Designing a nanobody against a Vibrio TusA family sulfurtransferase

The target is a sulfurtransferase TusA family protein from Vibrio: MADNLLDLRSERCPMALLLAKRFIKKHTSNTMIGILVQDKSSCHDIERYIKAQGFAYSIEHDEGECLISLKKDN

The starting binder is a nanobody, numbered sequentially rather than by an antibody scheme: QVQLQESGGGLVQAGGSLRLSCAASGSTRFLVLMGWYRQAPGKQRELLASIFTGGITDYADSVKDRFTISRDNAKNTVYLQINSLKPEDTAVYYCNSTRLRVGGPNEEYWGQGTQVTVSS

Predicted starting complex, target first:
């Protein structure tokens, strides 16, 4: 469970998106994945990627941080 | 740093239902993933259900028709509704939570467990 959570708060665009894509791709289908991001542009870019993949997801903002939760469906 | 307290277990007849609760206290910020496990005597602990703070859920195939996980983020409490109980559901049910940690490994917390006993 804990291995599916990725902290990208020290990263910015474009590296944050690259690392998020890599992290998501290495997991198998039906995996629950969490990604924490501080950079607003990176949060938006990661959301666009996840939405294009068709994954169920939610985004929560807390104290300037963005938590992306998703279920990998393919 | 984080304490998990389960409640709602007990003795119930086959076909019955229980609602388990797990309240989190302490440093509860970023308890991003919470879930329920169970362990019957002589068996390995198995993951039953999990839920993100945003409401995304997942279930083990063995229970997805009978169990429902839910979460009240304002109370830092996660619930497991367990329906149509069978004697093979008899186990200790454990709450688990994962907190994201800056600059270190993620932190995992366990409750002490609550006994569910299903009689025929």
């Amino acid at each position: 469970m804990a291995d599916n959570l990725l902290d990208l708060r020290s990263e910015r665009c474009p590296m944050a998106l690259l690392l998020a894509k890599r992290f998501i791709k290495k997991h198998t289908s039906n995996t629950m994945i969490g990604i924490l991001v501080q950079d607003k542009s990176s949060c938006h870019d990661i959301e666009r990627y996840i939405k294009a993949q068709g994954f169920a997801y939610s985004i929560e903002h807390d104290e300037g941080e963005c938590l992306i939760s998703l279920k990998k469906d393919n | 740093q984080v304490q998990l307290q389960e409640s709602g277990g007990g003795l119930v007849q086959a076909g019955g239902s229980l609602r388990l609760s797990c309240a989190a206290s302490g440093s509860t910020r970023f308890l991003v993933l919470m879930g329920w496990y169970r362990q019957a005597p002589g068996k390995q602990r198995e993951l039953l259900a999990s839920i993100f703070t945003g409401g995304i859920t997942d279930y083990a195939d063995s229970v997805k028709d009978r169990f429902t996980i839910s979460r009240d983020n304002a109370k830092n409490t996660v619930y497991l509704q367990i329906n149509s109980l069978k004697p093979e559901d008899t186990a200790v049910y454990y709450c688990n939570s994962t907190r994201l940690r800056v600059g270190g490994p993620n932190e995992e917390y366990w409750g002490q467990g609550t006994q569910v006993t299903v009689s025929s």

Every structure and every change in binding described here is a computer prediction, not a measurement.

1. The first variant makes two replacements in the binder's CDR2, I56→L and T57→I. I56 rests against the target's M32 and Y57, while T57 only grazes target M32 and K71. Computed binding is essentially unchanged, and the starting design is kept. L56 still meets M32 but trades Y57 for target A56, S69, L70 and K71, and I57 remains at the fringe. Elsewhere, binder F30 loses contact with target L36. The gains and losses may roughly cancel.

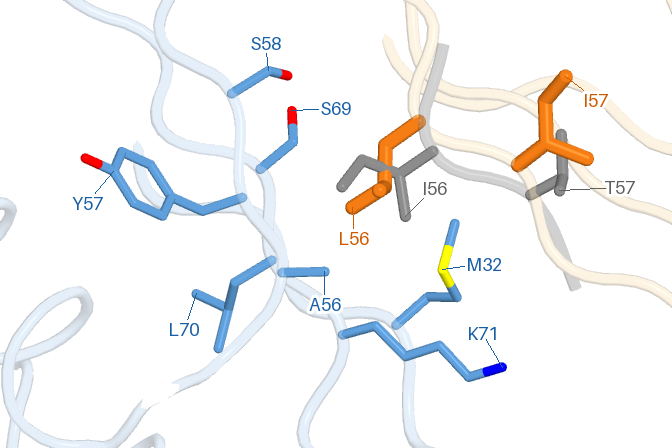
I56→L and T57→I with target M32, Y57 and K71, showing old side chains in gray, new ones in orange and target residues in blue. These views use one predicted model apiece and draw its polar contacts as dashes; some don't hold up in repeat predictions, and the text doesn't count them.

2. F52→D in CDR2 is paired with T98→S in CDR3. The ring of F52 covers the target's L5, M32, I33, G34 and S69, and T98 touches target A2 and L5. The pair is predicted to diminish binding and is dropped. The variant cannot be placed reliably on the target, so its contacts are unknown. Putting a charge on a largely nonpolar patch is a plausible cause, although the smaller serine could contribute.

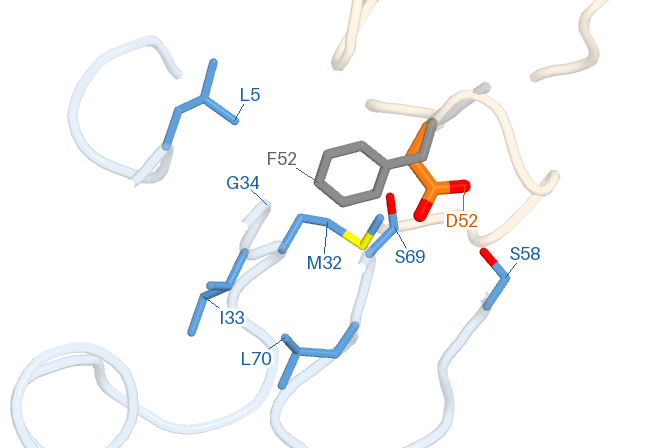
F52→D with target L5, M32, I33, G34 and S69.

3. D58→N alters a CDR2 residue that lies against target M32 and forms a salt bridge with target K71. Predicted binding holds steady, so D58 stays. The asparagine touches both residues and hydrogen-bonds to K71. A neutral polar group seems able to stand in for the charge here.

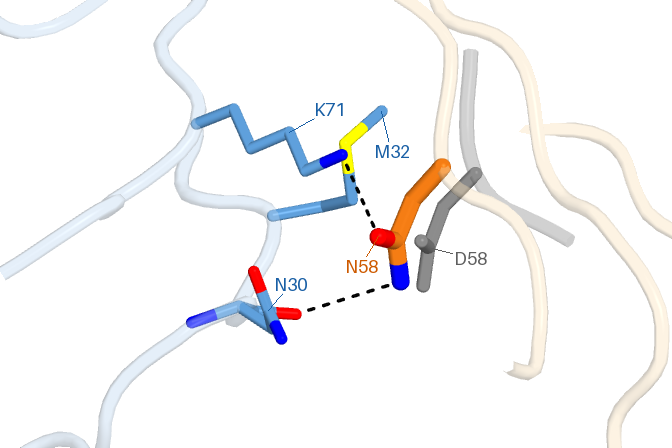
D58→N with target N30, M32 and K71.

4. In CDR1, F30→H exchanges a ring that leans on the target's L36 and E65. Computed binding goes up, and this becomes the best design so far. H30 keeps the contact with L36 and adds a hydrogen bond to E65. Histidine probably suits this boundary between nonpolar and acidic surface because it offers both a flat ring and a hydrogen-bond donor.

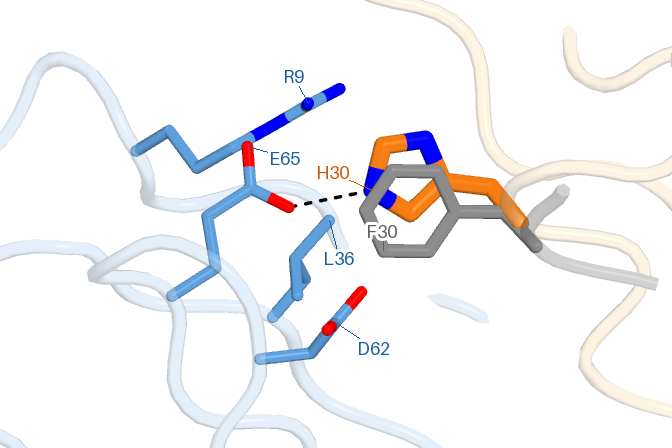
F30→H with target L36 and E65.

5. N96→L changes a residue at the base of CDR3 that touches the target's M1. The replacement makes no appreciable difference to modelled binding and is not retained. L96 also touches M1, and binder E108 gains a hydrogen bond to the backbone of target A2. The target's N-terminal methionine appears to accept either a polar or a nonpolar neighbor at this spot.

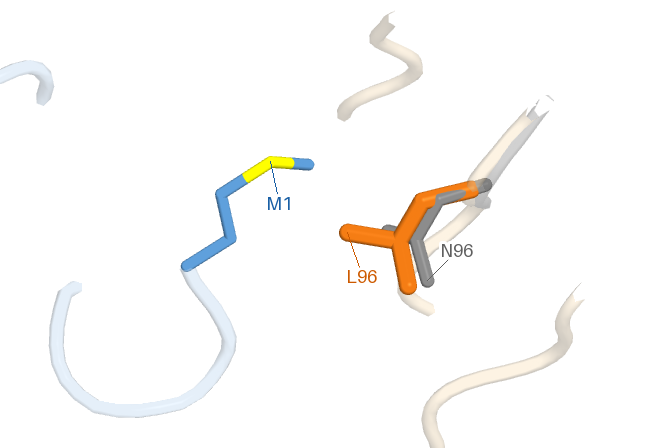
N96→L with target M1.

6. I56→L is now made alone. In the best design so far, this CDR2 isoleucine contacts target M32, A56, Y57 and S58. Computed binding stays level, and I56 remains. The leucine keeps M32 but otherwise shifts to target S69, L70 and K71. As in the first variant, a side chain of the same size seems to exchange one set of neighbors for an equally useful one.

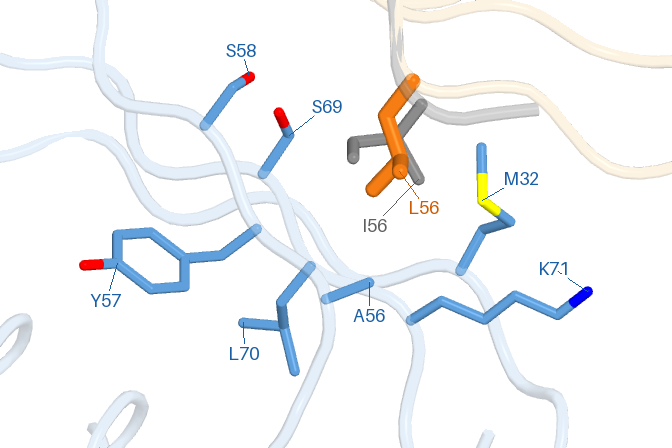
I56→L with target M32, A56, Y57, S58, S69, L70 and K71.

7. I56→F puts an aromatic ring in place of the same isoleucine, beside target M32, A56, Y57 and S58. Computed binding goes down sharply, and the variant is discarded. No dependable bound arrangement emerges. Since leucine is tolerated, the likely difficulty is that phenylalanine is too bulky or rigid for the space.

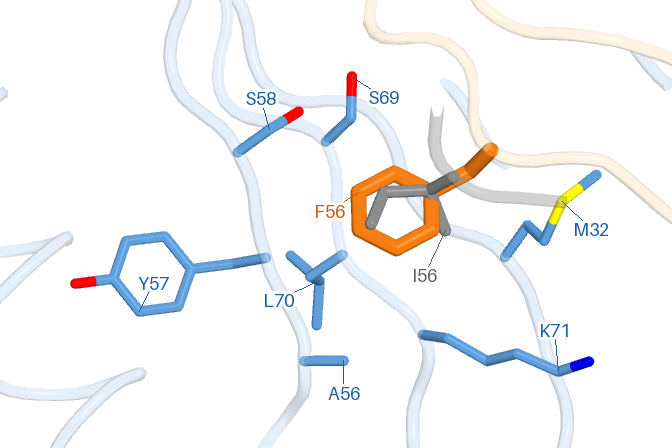
I56→F with target M32, A56, Y57 and S58.

8. L100→I reshapes a CDR3 residue that lies across the target's L5, L6, D7 and L36. It is predicted to boost binding and is carried forward with H30. I100 retains L5, D7 and L36 but no longer reaches L6, so added contact does not explain the gain. Isoleucine branches closer to the backbone and may fit these strands better or steady the loop.

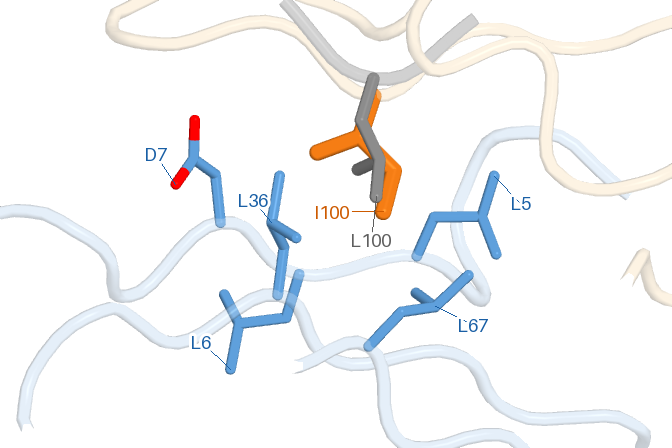
L100→I with target L5, L6, D7 and L36.

9. This variant combines H30→D in CDR1 with E108→A in CDR3. H30 touches target L36 and hydrogen-bonds to target E65, while E108 touches target A2. Computed binding falls steeply, so neither replacement is kept. D30 gives up the histidine's contacts and brings a negative charge close to E65. A108 has no lasting contact with the target, and binder D58 fits less closely against target K71. Repulsion from E65 is a likely cause, though the two replacements are not separated.

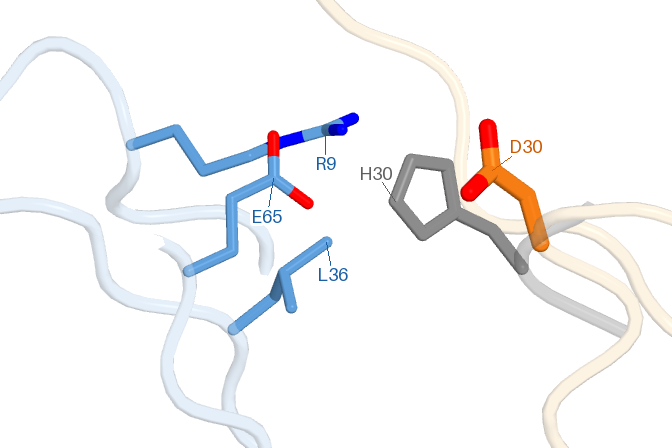
H30→D with target R9, L36 and E65.

10. Two CDR3 residues change through I100→L and V102→Y. I100 sits on target L5, D7 and L36, and V102 makes a backbone hydrogen bond to D7. There is little net change in predicted binding, and the best design so far stands. L100 regains target L6, while Y102 preserves the hydrogen bond and lies against target D7 and S10. Because leucine fared worse than isoleucine in variant 8, the tyrosine may be making up the difference.

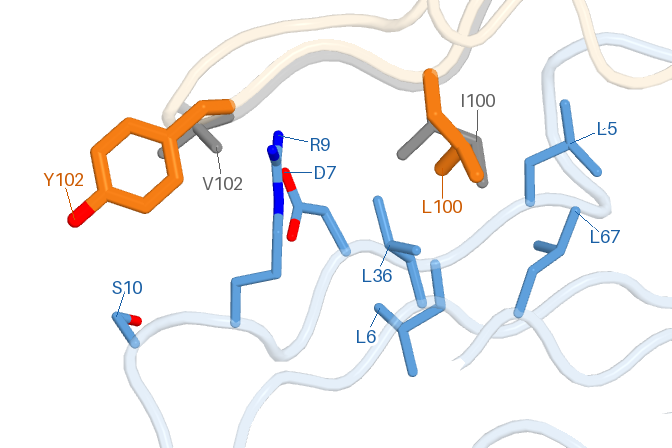
I100→L and V102→Y with target L5, L6, D7, S10 and L36.

11. V32→Y and L33→M alter neighbors in CDR1. V32 nestles against the target's L5 and L67, and L33 meets target M1. Together they are predicted to diminish binding greatly and are set aside. M33 still touches M1, but Y32 leaves L5 and lies against target L36 and L67. Binder R29 loses its salt bridge to target E65, H30 loses target L36, and G54 loses a backbone hydrogen bond to target S58. This spread of losses suggests that the tyrosine pushes the loops out of place, though the methionine may play a part.

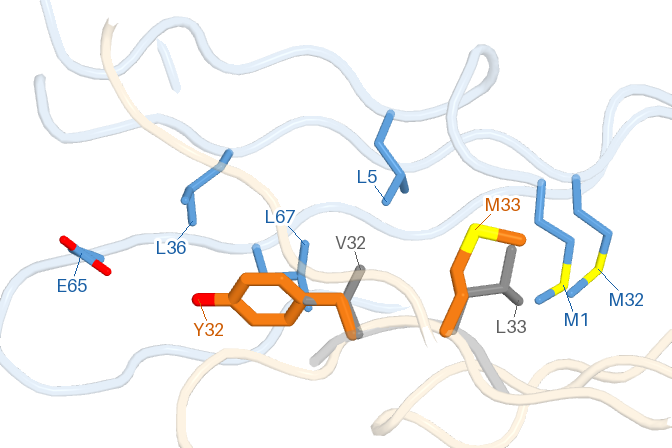
V32→Y and L33→M with target M1, L5, L36 and L67.

12. L33→V in CDR1 accompanies F52→W in CDR2. L33 touches target M1, and F52 spans target L5, M32, I33, G34 and S69. Computed binding goes down by a wide margin, and both original residues stay. V33 keeps M1, but W52 loses G34 and S69. Binder T53 gives up its hydrogen bond to target E60, instead resting on E60 and L67 and bonding through the backbone to S69. Binder V102 loses its bond to target D7, and D58 loosens against target K71. The larger ring may be dislodging CDR2, although its effect cannot be separated from the valine's.

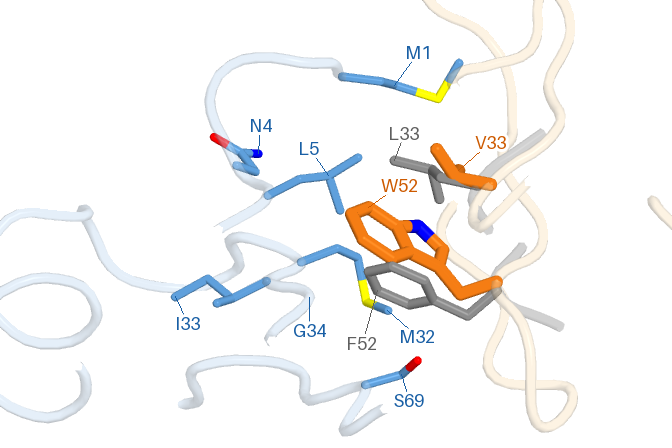
F52→W and L33→V with target M1, L5, M32, I33, G34 and S69.

13. T98→N and V102→R are made together in CDR3. T98 touches target A2 and L5, and V102 has its backbone hydrogen bond to target D7. This pair is predicted to boost binding substantially, and both replacements join the best design so far. N98 contacts target M1 and A2 and hydrogen-bonds to the A2 backbone, while binder E108 loses contact with A2. R102 gives up the D7 bond and lies against target R9, despite their like charges. The new bond may help anchor the target's N-terminus, but the contacts do not readily explain so large a gain, and neither replacement can be credited alone.

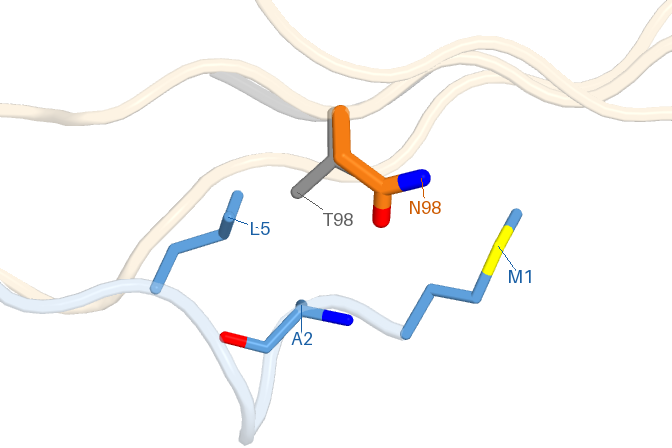
T98→N with target M1, A2 and L5.

14. G35→L at the end of CDR1 and G54→A in CDR2 give side chains to two glycines. G35 only brushes target M1, while the backbone of G54 hydrogen-bonds to target S58 and E60. Computed binding goes down, and the glycines are kept. L35 now presses on M1, but binder L33 loses M1 and N98 loses its bond to target A2. A54 touches E60 and keeps that hydrogen bond but loses the one to S58, and binder I56 trades target A56 for S69. Either added side chain could be crowding out useful interactions.

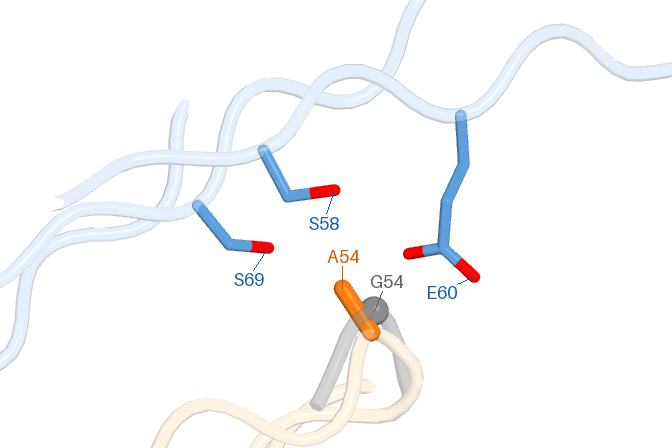
G54→A with target S58, E60 and S69.

15. M34→T in CDR1 comes with I56→V in CDR2. M34 has no persistent target contact, whereas I56 touches target M32, A56, Y57, S58 and L70. Computed binding goes up, and both replacements are adopted. T34 makes only glancing contact with target M1, and V56 keeps the isoleucine's partners except A56. A benefit from valine would fit a site of limited room that tolerates leucine but not phenylalanine. The threonine could also be acting indirectly through the shape of CDR1.

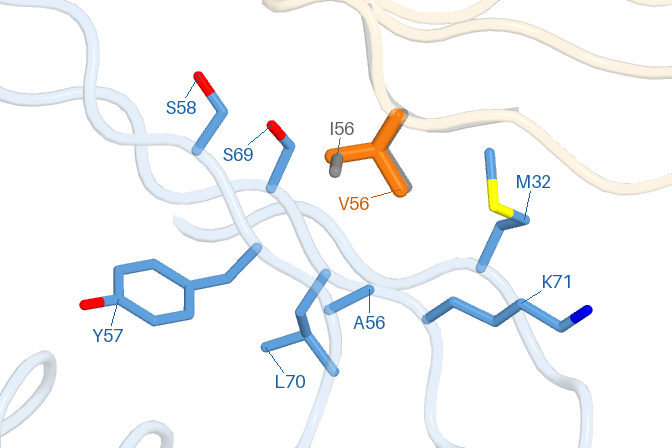
I56→V with target M32, A56, Y57, S58 and L70.

16. I100→V shortens the CDR3 side chain that rests on target L5, D7 and L36. Predicted binding is about the same, so I100 is retained. V100 has the same partners. Binder N106 gains hydrogen bonds to target A2 and N4, while binder L33, Y37 and S50 lose contact with target M1. These shifts may offset each other, and the result fits a preference for branching near the backbone at position 100.

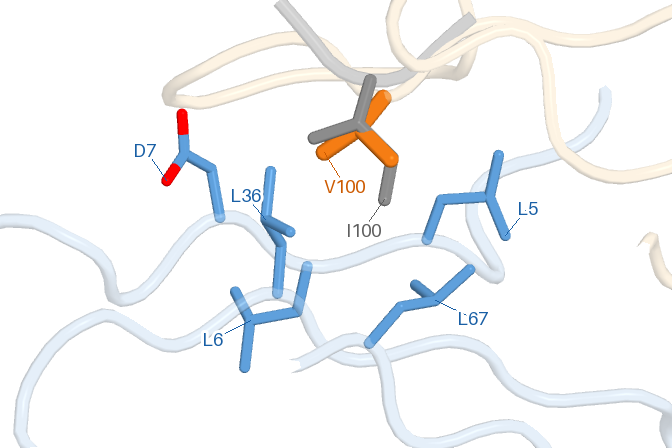
I100→V with target L5, D7 and L36.

The best design overall is variant 15, which carries F30→H, M34→T, I56→V, T98→N, L100→I and V102→R. Its interface is modelled with confidence, and it is predicted to bind much more strongly than the starting nanobody. Its sequence is: QVQLQESGGGLVQAGGSLRLSCAASGSTRHLVLTGWYRQAPGKQRELLASIFTGGVTDYADSVKDRFTISRDNAKNTVYLQINSLKPEDTAVYYCNSNRIRRGGPNEEYWGQGTQVTVSS

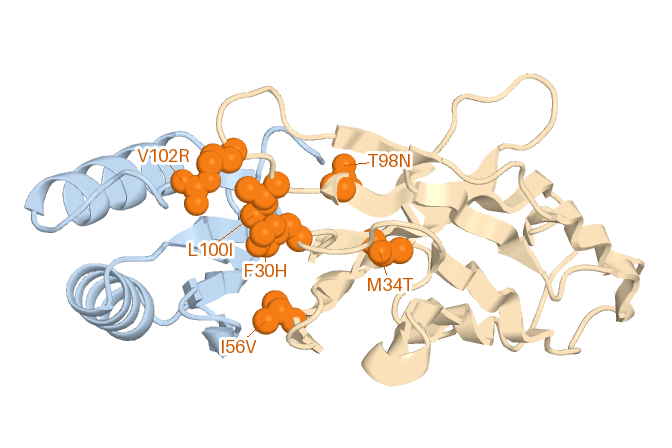
The final complex, with the target in pale blue, the binder in pale orange and the side chains that differ from the start as orange spheres.

The predictions favor a binder that covers the target's exposed strands with closely fitting nonpolar side chains. Phenylalanine at binder position 52 spans target L5, M32 and G34, and valine at 32 meets target L5 and L67. Position 56 suits a compact aliphatic residue beside target M32, and position 100 suits isoleucine or valine over target L5 and L36.

Around this core, the favored design supplies polar partners. Binder R29 pairs with the target's acidic D62, E63 and E65, and H30 bonds to E65 while touching L36. Binder T53 and the G54 backbone engage target E60, and either aspartate or asparagine at 58 serves target K71. Binder N98 and N106 bond to the backbone near the target's N-terminus, although N98 is favored only as tested with R102, and V56 only as tested with T34.

The clearest thing to avoid is phenylalanine at binder position 56. Variants with larger rings at 32 or 52, aspartate at 30 or 52, or side chains on glycines 35 and 54 are also predicted to bind less well, though each of those replacements is tested only alongside another.